Designing a Minibinder for a CENP-V/GFA Domain-Containing Protein

The starting design is a 94-residue minibinder that lays its fourth strand alongside a strand of its target, a CENP-V/GFA domain-containing protein from Rhodobacterales. All structures and binding outcomes described here come from prediction, not measurement.

Target sequence: MREGWRDEPAARGGCQCGRVRYSVPAGPKKSTVCHCRMCQRATGNAFAPLLEVPTADVVWEGTPAVWASSSVAERGFCATCGTPLFYRSDETTELMAGTLAGFDFRPIANHGIEGRVGWLGGLAALPDRATRPELLSRVVSHQAPDE

Starting design: GLEDDIPFSYRRSPSVTDREYRRLRRRARRESRRVARNLLRRLPSREGLRVEARVKIGRSKDGDLFFRATVQVFDRDGDFPIAQQNAVGRIRAQ

Predicted starting complex, target first:
Amino acid sequence: MREGWRDEPAARGGCQCGRVRYSVPAGPKKSTVCHCRMCQRATGNAFAPLLEVPTADVVWEGTPAVWASSSVAERGFCATCGTPLFYRSDETTELMAGTLAGFDFRPIANHGIEGRVGWLGGLAALPDRATRPELLSRVVSHQAPDE
Amino acid sequence: GLEDDIPFSYRRSPSVTDREYRRLRRRARRESRRVARNLLRRLPSREGLRVEARVKIGRSKDGDLFFRATVQVFDRDGDFPIAQQNAVGRIRAQ
């Protein structure tokens, strides 16, 4: 077993609009968080939680759009709704963990720590603000089911 | 079936010899048929579908030979795949 890889349950997920979905069978997976500037820009986030799986294990429904981000890797996203989906090399694919449906994602390491934002350590101490129920009742969501 | 009659296209790295290419091409075709069967099994019907495979054959920086076959299923007249999966294989150097 490669370092940090564990046998995990099957995983499923997809983009916000549902046009691009994936499934991964039970088997070896590795969960990490990347703080590098590339991941920050690709996701528009302070970091990217990533589920790394063998590229051959991922079954796609629909077609992700891809961009060759380097000579060795490409990034996938939904061309319709913009959801970032993966960072992929020939042998492994890192799925954006925020697109997983119901998978118990438990990262084991931080990568790209030179890019880690300075405010992250205080995140849990920020005040919580509850969502107002009356605003939710007026929203028509265009999200696909979270499955 | 569809998985037995897949049109393949190949992209070959210059660092791969003719013999290595033929070896990996054979493996890539076998694995692509397996992947195509898996994809087709997951779809409600095979009617009106077609399958294509694009294969990259090369050498990693570790010196290992590899292939990556992208197997895609389309609707008969569709320009975009409705399903896809990769097949990957590696032969260690030495």

The binder's Ile82 and Gln84 form backbone hydrogen bonds with the target's Gly62 and Trp60, respectively. Beside this pairing, Arg42 reaches from the binder's first helix to the target's Ser23 and Val59. The binder's Lys56, Arg68 and Arg90 form salt bridges with an acidic patch on the target, made up of Glu74, Asp90 and Glu91. Each design below is made from, and compared with, the current lead, which at first is the starting design.

Design 1. Changing leucine 39 to asparagine makes the binder's predicted hold on the target far looser. Leu39, in the first helix, only grazes the target's Val59, and the mutant cannot be placed reliably on the target. So light a contact hardly explains the loss; the leucine may also help seat the helix against the binder's own sheet, a job ill suited to a polar amide.

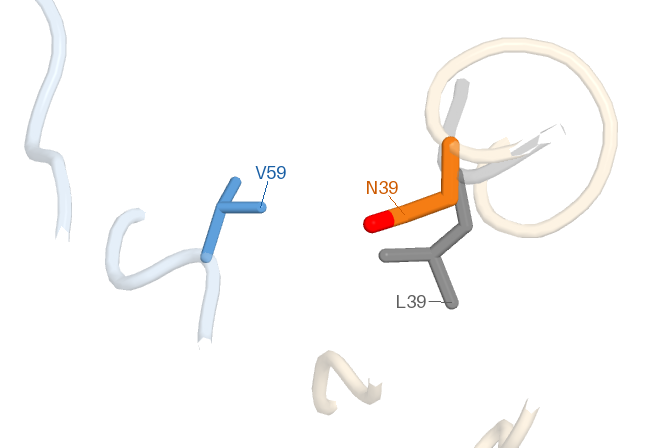
Leucine 39 (gray) to asparagine (orange), with the target's Val59 in blue. Only one of the repeated predictions is pictured each time, with dashes for its possible hydrogen bonds; the text follows the consensus of the predictions, so the two can differ.

Design 2. For asparagine 86 to threonine, predicted affinity is severely compromised. Asn86, on the fourth strand, rests against the target's Thr55, whereas the mutant has no dependable bound structure. Threonine branches close to the backbone and may fit this spot poorly.

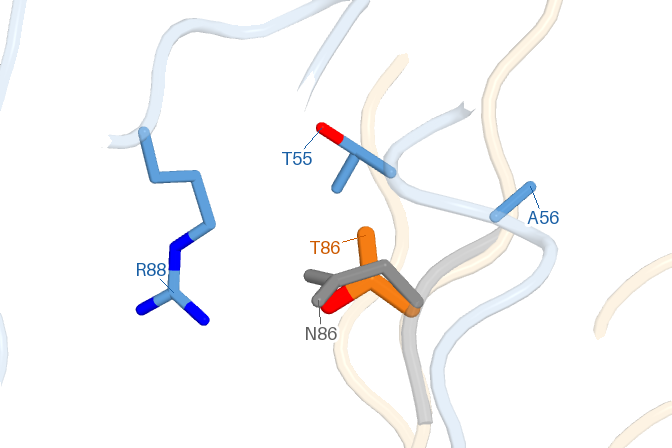
Asparagine 86 to threonine, with the target's Thr55, Ala56 and Arg88.

Design 3. The effect of phenylalanine 80 to aspartate on computed binding is favorable. Phe80, in the loop before the fourth strand, merely brushes the target's Thr63, and Asp80 makes no lasting contact. The benefit may come from removing a large hydrophobic ring that the target does little to bury. This design becomes the current lead.

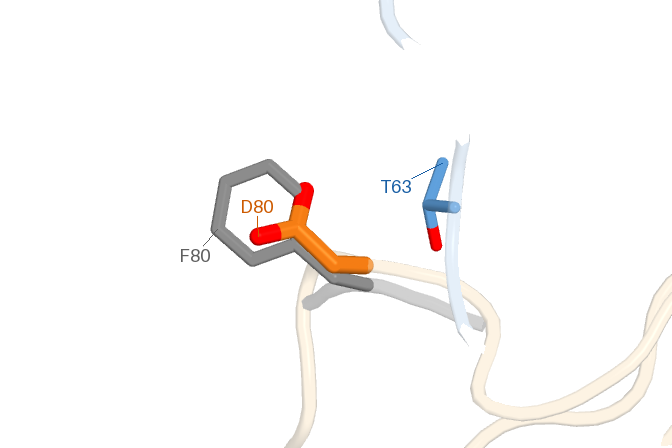
Phenylalanine 80 to aspartate, with the target's Thr63.

Design 4. Changing aspartate 80 to asparagine leaves the modelled hold neither tighter nor looser. Neither loop residue engages the target consistently, and their similar performance suggests that the negative charge is dispensable. The current lead keeps Asp80.

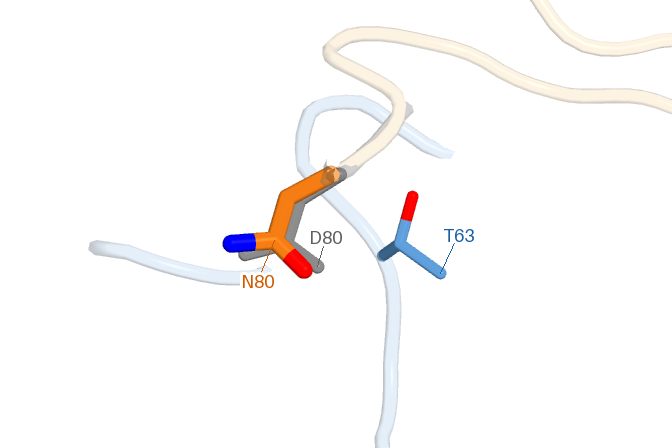
Aspartate 80 to asparagine, with the target's Thr63.

Design 5. For alanine 83 to isoleucine, predicted affinity is improved. Ala83, on the fourth strand, scarcely reaches the target's Trp60 and Gly62, but Ile83 lies against its Val59 and Glu61. The larger side chain probably covers more nonpolar surface across the paired strands, and isoleucine also suits a strand backbone. The mutation is carried forward.

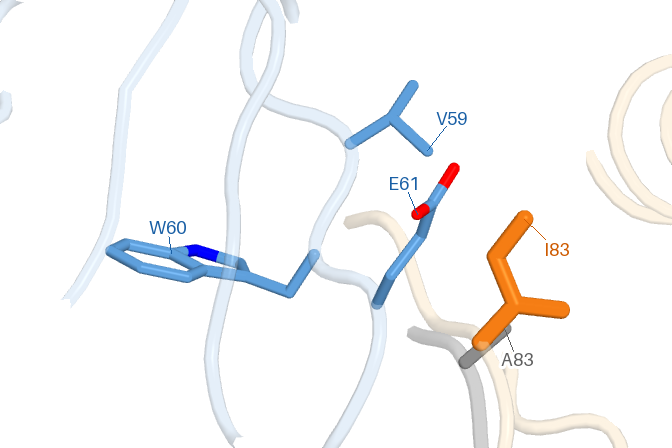
Alanine 83 to isoleucine, with the target's Val59, Trp60 and Glu61.

Design 6. The joint effect of phenylalanine 66 to methionine and aspartate 75 to arginine on computed binding is favorable. Both sit on the third strand. Phe66 leans on the target's Asp90, and the more flexible Met66 reaches Glu91 as well. Position 75 has no regular target contact in either form, though arginine could complement the acidic patch from a distance. The contributions cannot be separated, and both mutations enter the current lead.

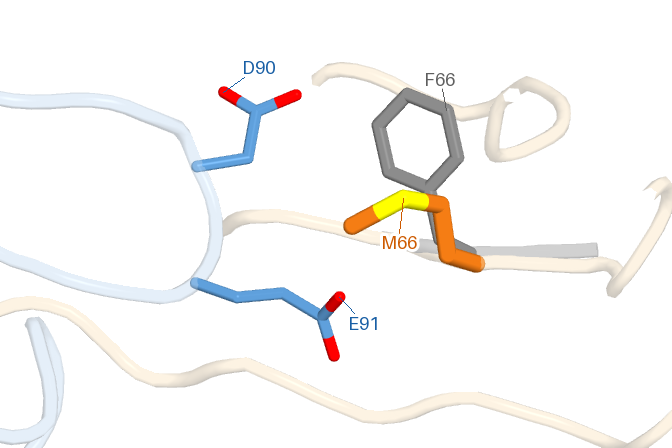
Phenylalanine 66 to methionine, with the target's Asp90 and Glu91.

Design 7. Changing arginine 42 to tyrosine loosens the predicted hold. The new helix residue still covers the target's Val59 but loses the hydrogen bond to its Ser23. The binder's Val88 gains a contact with the target's Asp90, apparently too little to compensate. Arg42 stays.

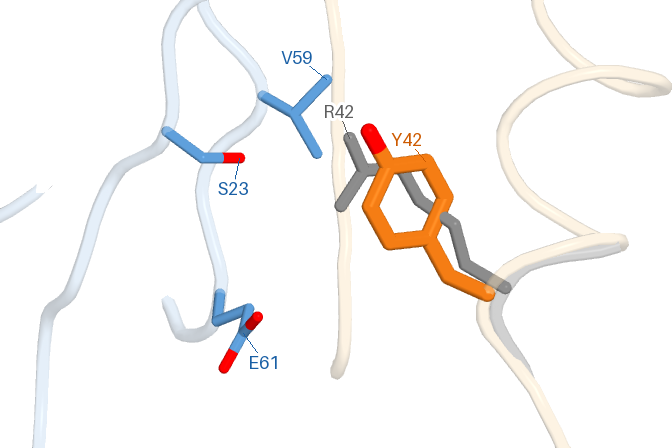
Arginine 42 to tyrosine, with the target's Ser23, Val59 and Glu61.

Design 8. For isoleucine 83 to methionine together with glutamine 84 to arginine, expected affinity is severely compromised. In the current lead these fourth-strand neighbors span the target's Val59, Trp60 and Glu61, with Gln84 also bonding to the Trp60 backbone. The double mutant yields no trustworthy complex. The strand pairing may be disrupted, but this design alone cannot show which mutation is responsible.

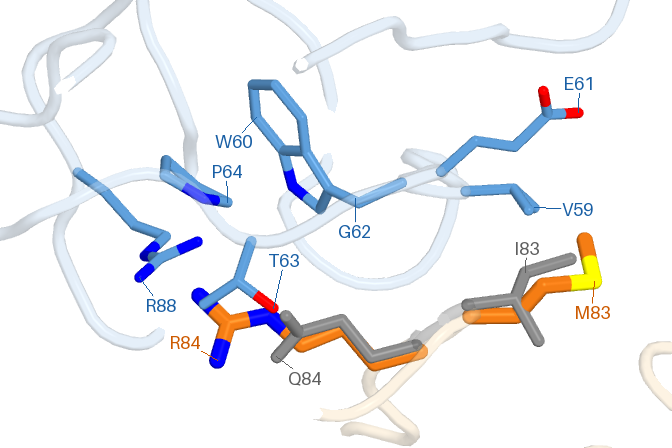
Isoleucine 83 to methionine and glutamine 84 to arginine, with the target's Val59 through Pro64 and Arg88.

Design 9. The effect of serine 9 to arginine plus asparagine 86 to valine on modelled binding is detrimental. Position 9, on the first strand, has no persistent target contact before or after, and Val86 meets the target's Thr55 as Asn86 does. The contacts do not explain the loss. Valine shares threonine's branched shape, which hints at a common problem with design 2, but Arg9 may also contribute.

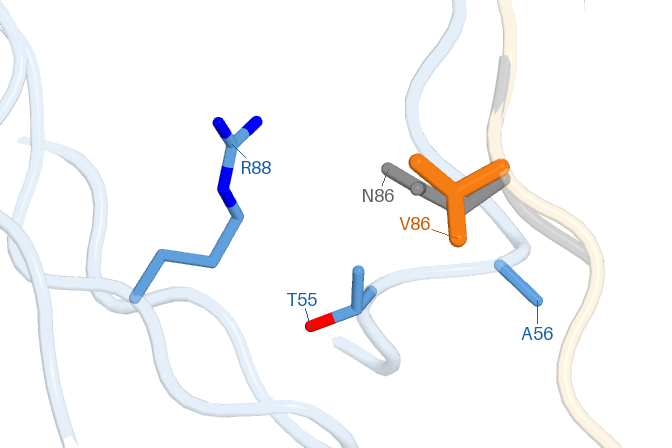
Asparagine 86 to valine, with the target's Thr55, Ala56 and Arg88.

Design 10. Changing lysine 56 to methionine makes the computed hold looser. Lys56, on the second strand, forms a salt bridge with the target's Asp90, which methionine only skims. The binder's Pro81 also loses its packing against the target's Thr63. Since methionine is similar in size to lysine but uncharged, the missing charge is the likely cause.

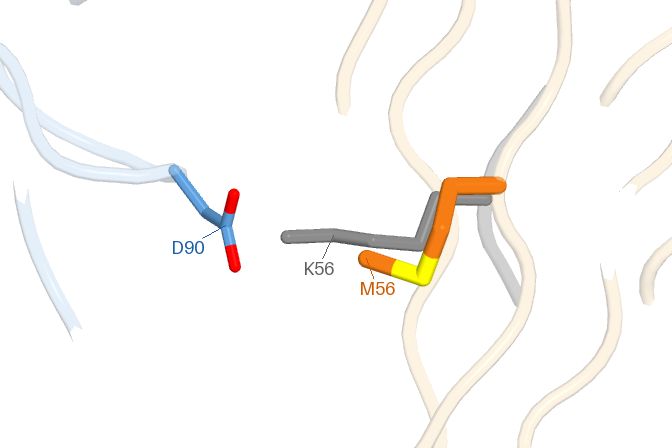
Lysine 56 to methionine, with the target's Asp90.

Design 11. For aspartate 80 to proline, predicted affinity is essentially unaltered. In the current lead Asp80 lightly brushes the target's Thr63, and proline does the same. The loop seems to tolerate a more constrained backbone without profiting from it, and Asp80 is retained.

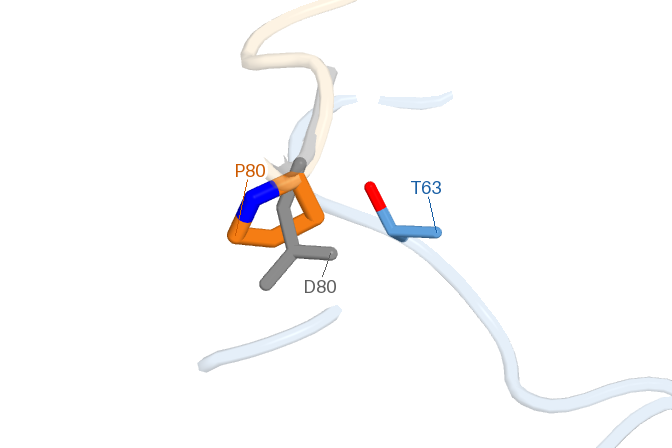
Aspartate 80 to proline, with the target's Thr63.

Design 12. The effect of leucine 65 to proline on computed binding is favorable. Neither residue, near the start of the third strand, keeps contact with the target, so the interface offers no direct explanation. Proline often disrupts the middle of a strand, but here it might steady the adjoining turn and help position the binder's Met66 and Arg68. This design becomes the current lead.

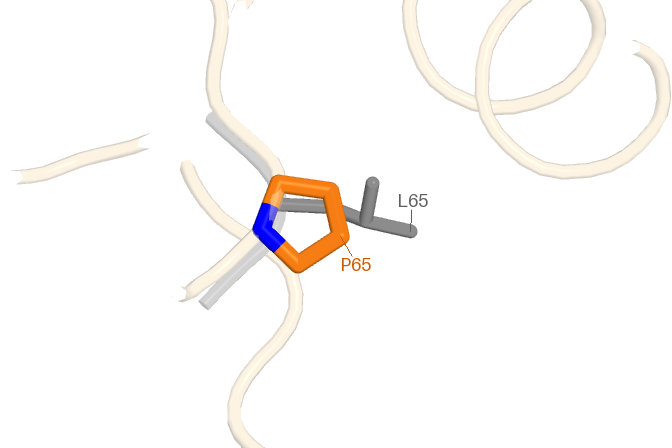
Leucine 65 to proline, with no target residue near enough to be drawn.

Design 13. Changing aspartate 80 to serine leaves the expected hold about the same. Both residues make only glancing contact with the target's Thr63. Aspartate, asparagine, proline and serine all perform alike, which supports the inference that design 3 gains by losing phenylalanine. Asp80 remains.

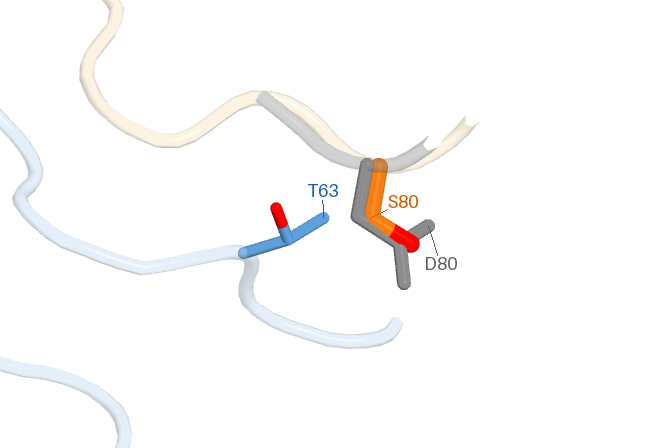
Aspartate 80 to serine, with the target's Thr63.

Design 14. For glutamine 84 to arginine alone, predicted affinity is severely compromised. Gln84 both lies against the target's Trp60 and pairs with its backbone; with arginine, no convincing bound arrangement emerges. The longer, charged side chain may crowd the site or be repelled by the target's nearby Arg88. This mutation could account for the loss in design 8, leaving the effect of Met83 unknown.

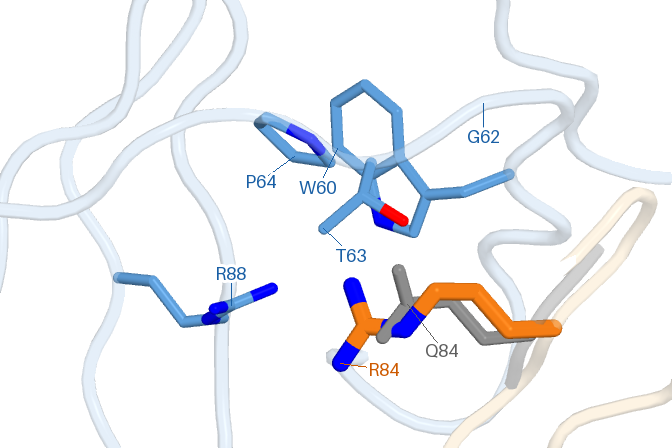
Glutamine 84 to arginine, with the target's Trp60, Gly62, Thr63, Pro64 and Arg88.

Design 15. The effect of glutamine 85 to phenylalanine on modelled binding is strongly detrimental. Gln85, on the fourth strand, hydrogen-bonds to the backbone of the target's Ala56 and rests on its Val59. The mutant's position on the target is uncertain. A phenyl ring cannot supply that hydrogen bond and may be too bulky for the space.

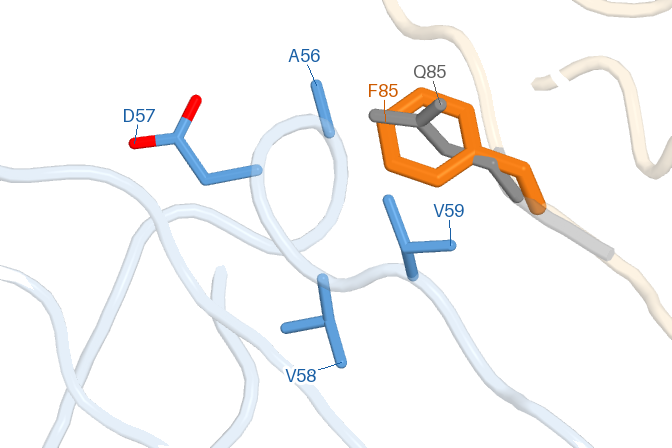
Glutamine 85 to phenylalanine, with the target's Ala56 through Val59.

Design 16. Changing arginine 42 to valine and serine 60 to tyrosine makes the predicted hold far looser. The short valine gives up the contacts with the target's Ser23 and Val59, while the binder's Leu39 and Ile83 lose their packing against the target's Val59 and Glu61, respectively. In a binder loop, Tyr60 meets the target's Glu91 more fully than serine does, and the binder's Val88 gains contacts with Asp90 and Glu91. Design 7 makes the loss of Arg42 a plausible cause, although neither mutation is tested alone.

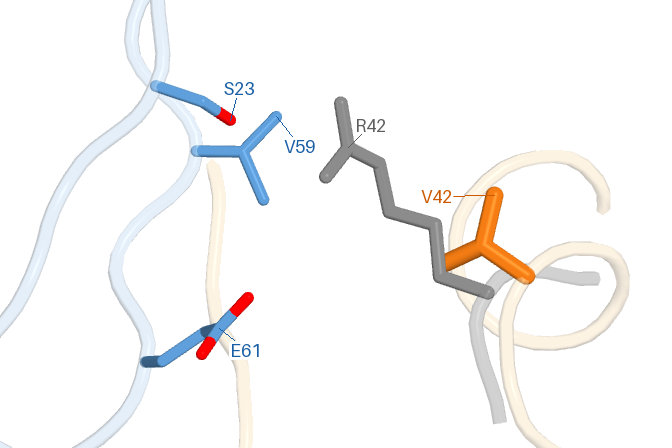
Arginine 42 to valine, with the target's Ser23, Val59 and Glu61.

Design 17. For isoleucine 83 to aspartate, computed affinity is severely compromised. Ile83 sits against the target's Val59 and Glu61, while the mutant finds no reliable placement. Aspartate would put a negative charge beside both a hydrophobic side chain and another acid, which probably makes it a poorer fit than either isoleucine or alanine.

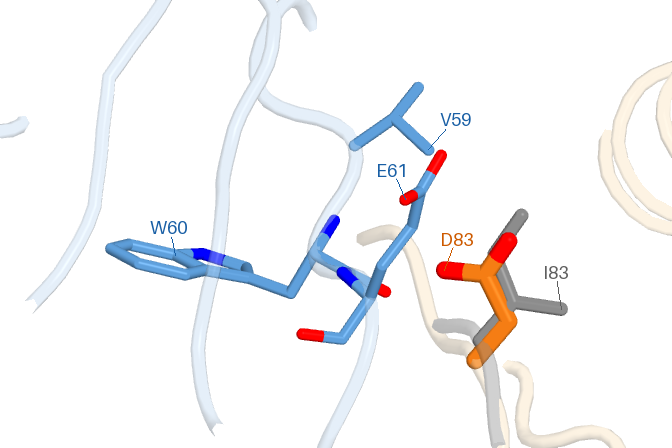
Isoleucine 83 to aspartate, laid onto the current lead's pose, with the target's Val59, Trp60 and Glu61.

The best design overall is design 12, which has a confidently modelled interface and is predicted to bind far better than the start. It carries leucine 65 to proline, phenylalanine 66 to methionine, aspartate 75 to arginine, phenylalanine 80 to aspartate and alanine 83 to isoleucine.

Final design: GLEDDIPFSYRRSPSVTDREYRRLRRRARRESRRVARNLLRRLPSREGLRVEARVKIGRSKDGDPMFRATVQVFRRDGDDPIIQQNAVGRIRAQ

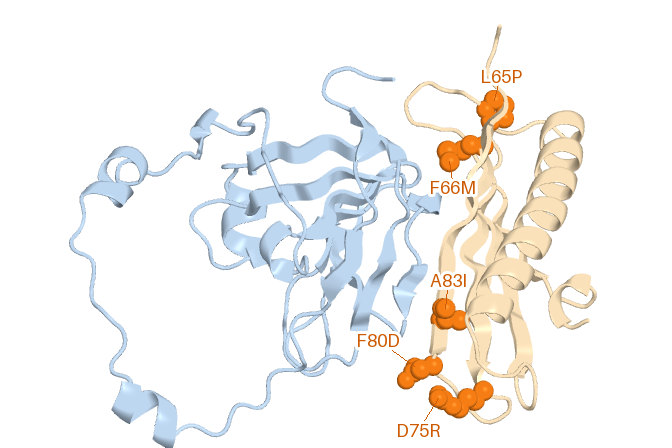
The final complex, with the target in pale blue, the binder in pale orange and the side chains that differ from the start as orange spheres.

The predictions favor a binder that pairs a strand with the target's Trp60 and Gly62 and surrounds that pairing with well-fitted side chains. On the binder, this means hydrophobic isoleucine at 83 and the amides of Gln84, Gln85 and Asn86. From the helix, Leu39 and Arg42 cover the target's Val59, with the long arginine also reaching Ser23. The target's acidic patch is met by positive charge from Lys56, Arg68 and Arg90, though only Lys56 is tested here. Proline at 65 and the combination of Met66 and Arg75 are also favored.

Binder position 80 accepts several small residues, each preferable to phenylalanine. Elsewhere in the binder, the predictions argue against asparagine at 39, replacing Arg42, removing the charge at 56, and placing an acid at 83, arginine at 84, an aromatic ring at 85, or threonine and possibly valine at 86.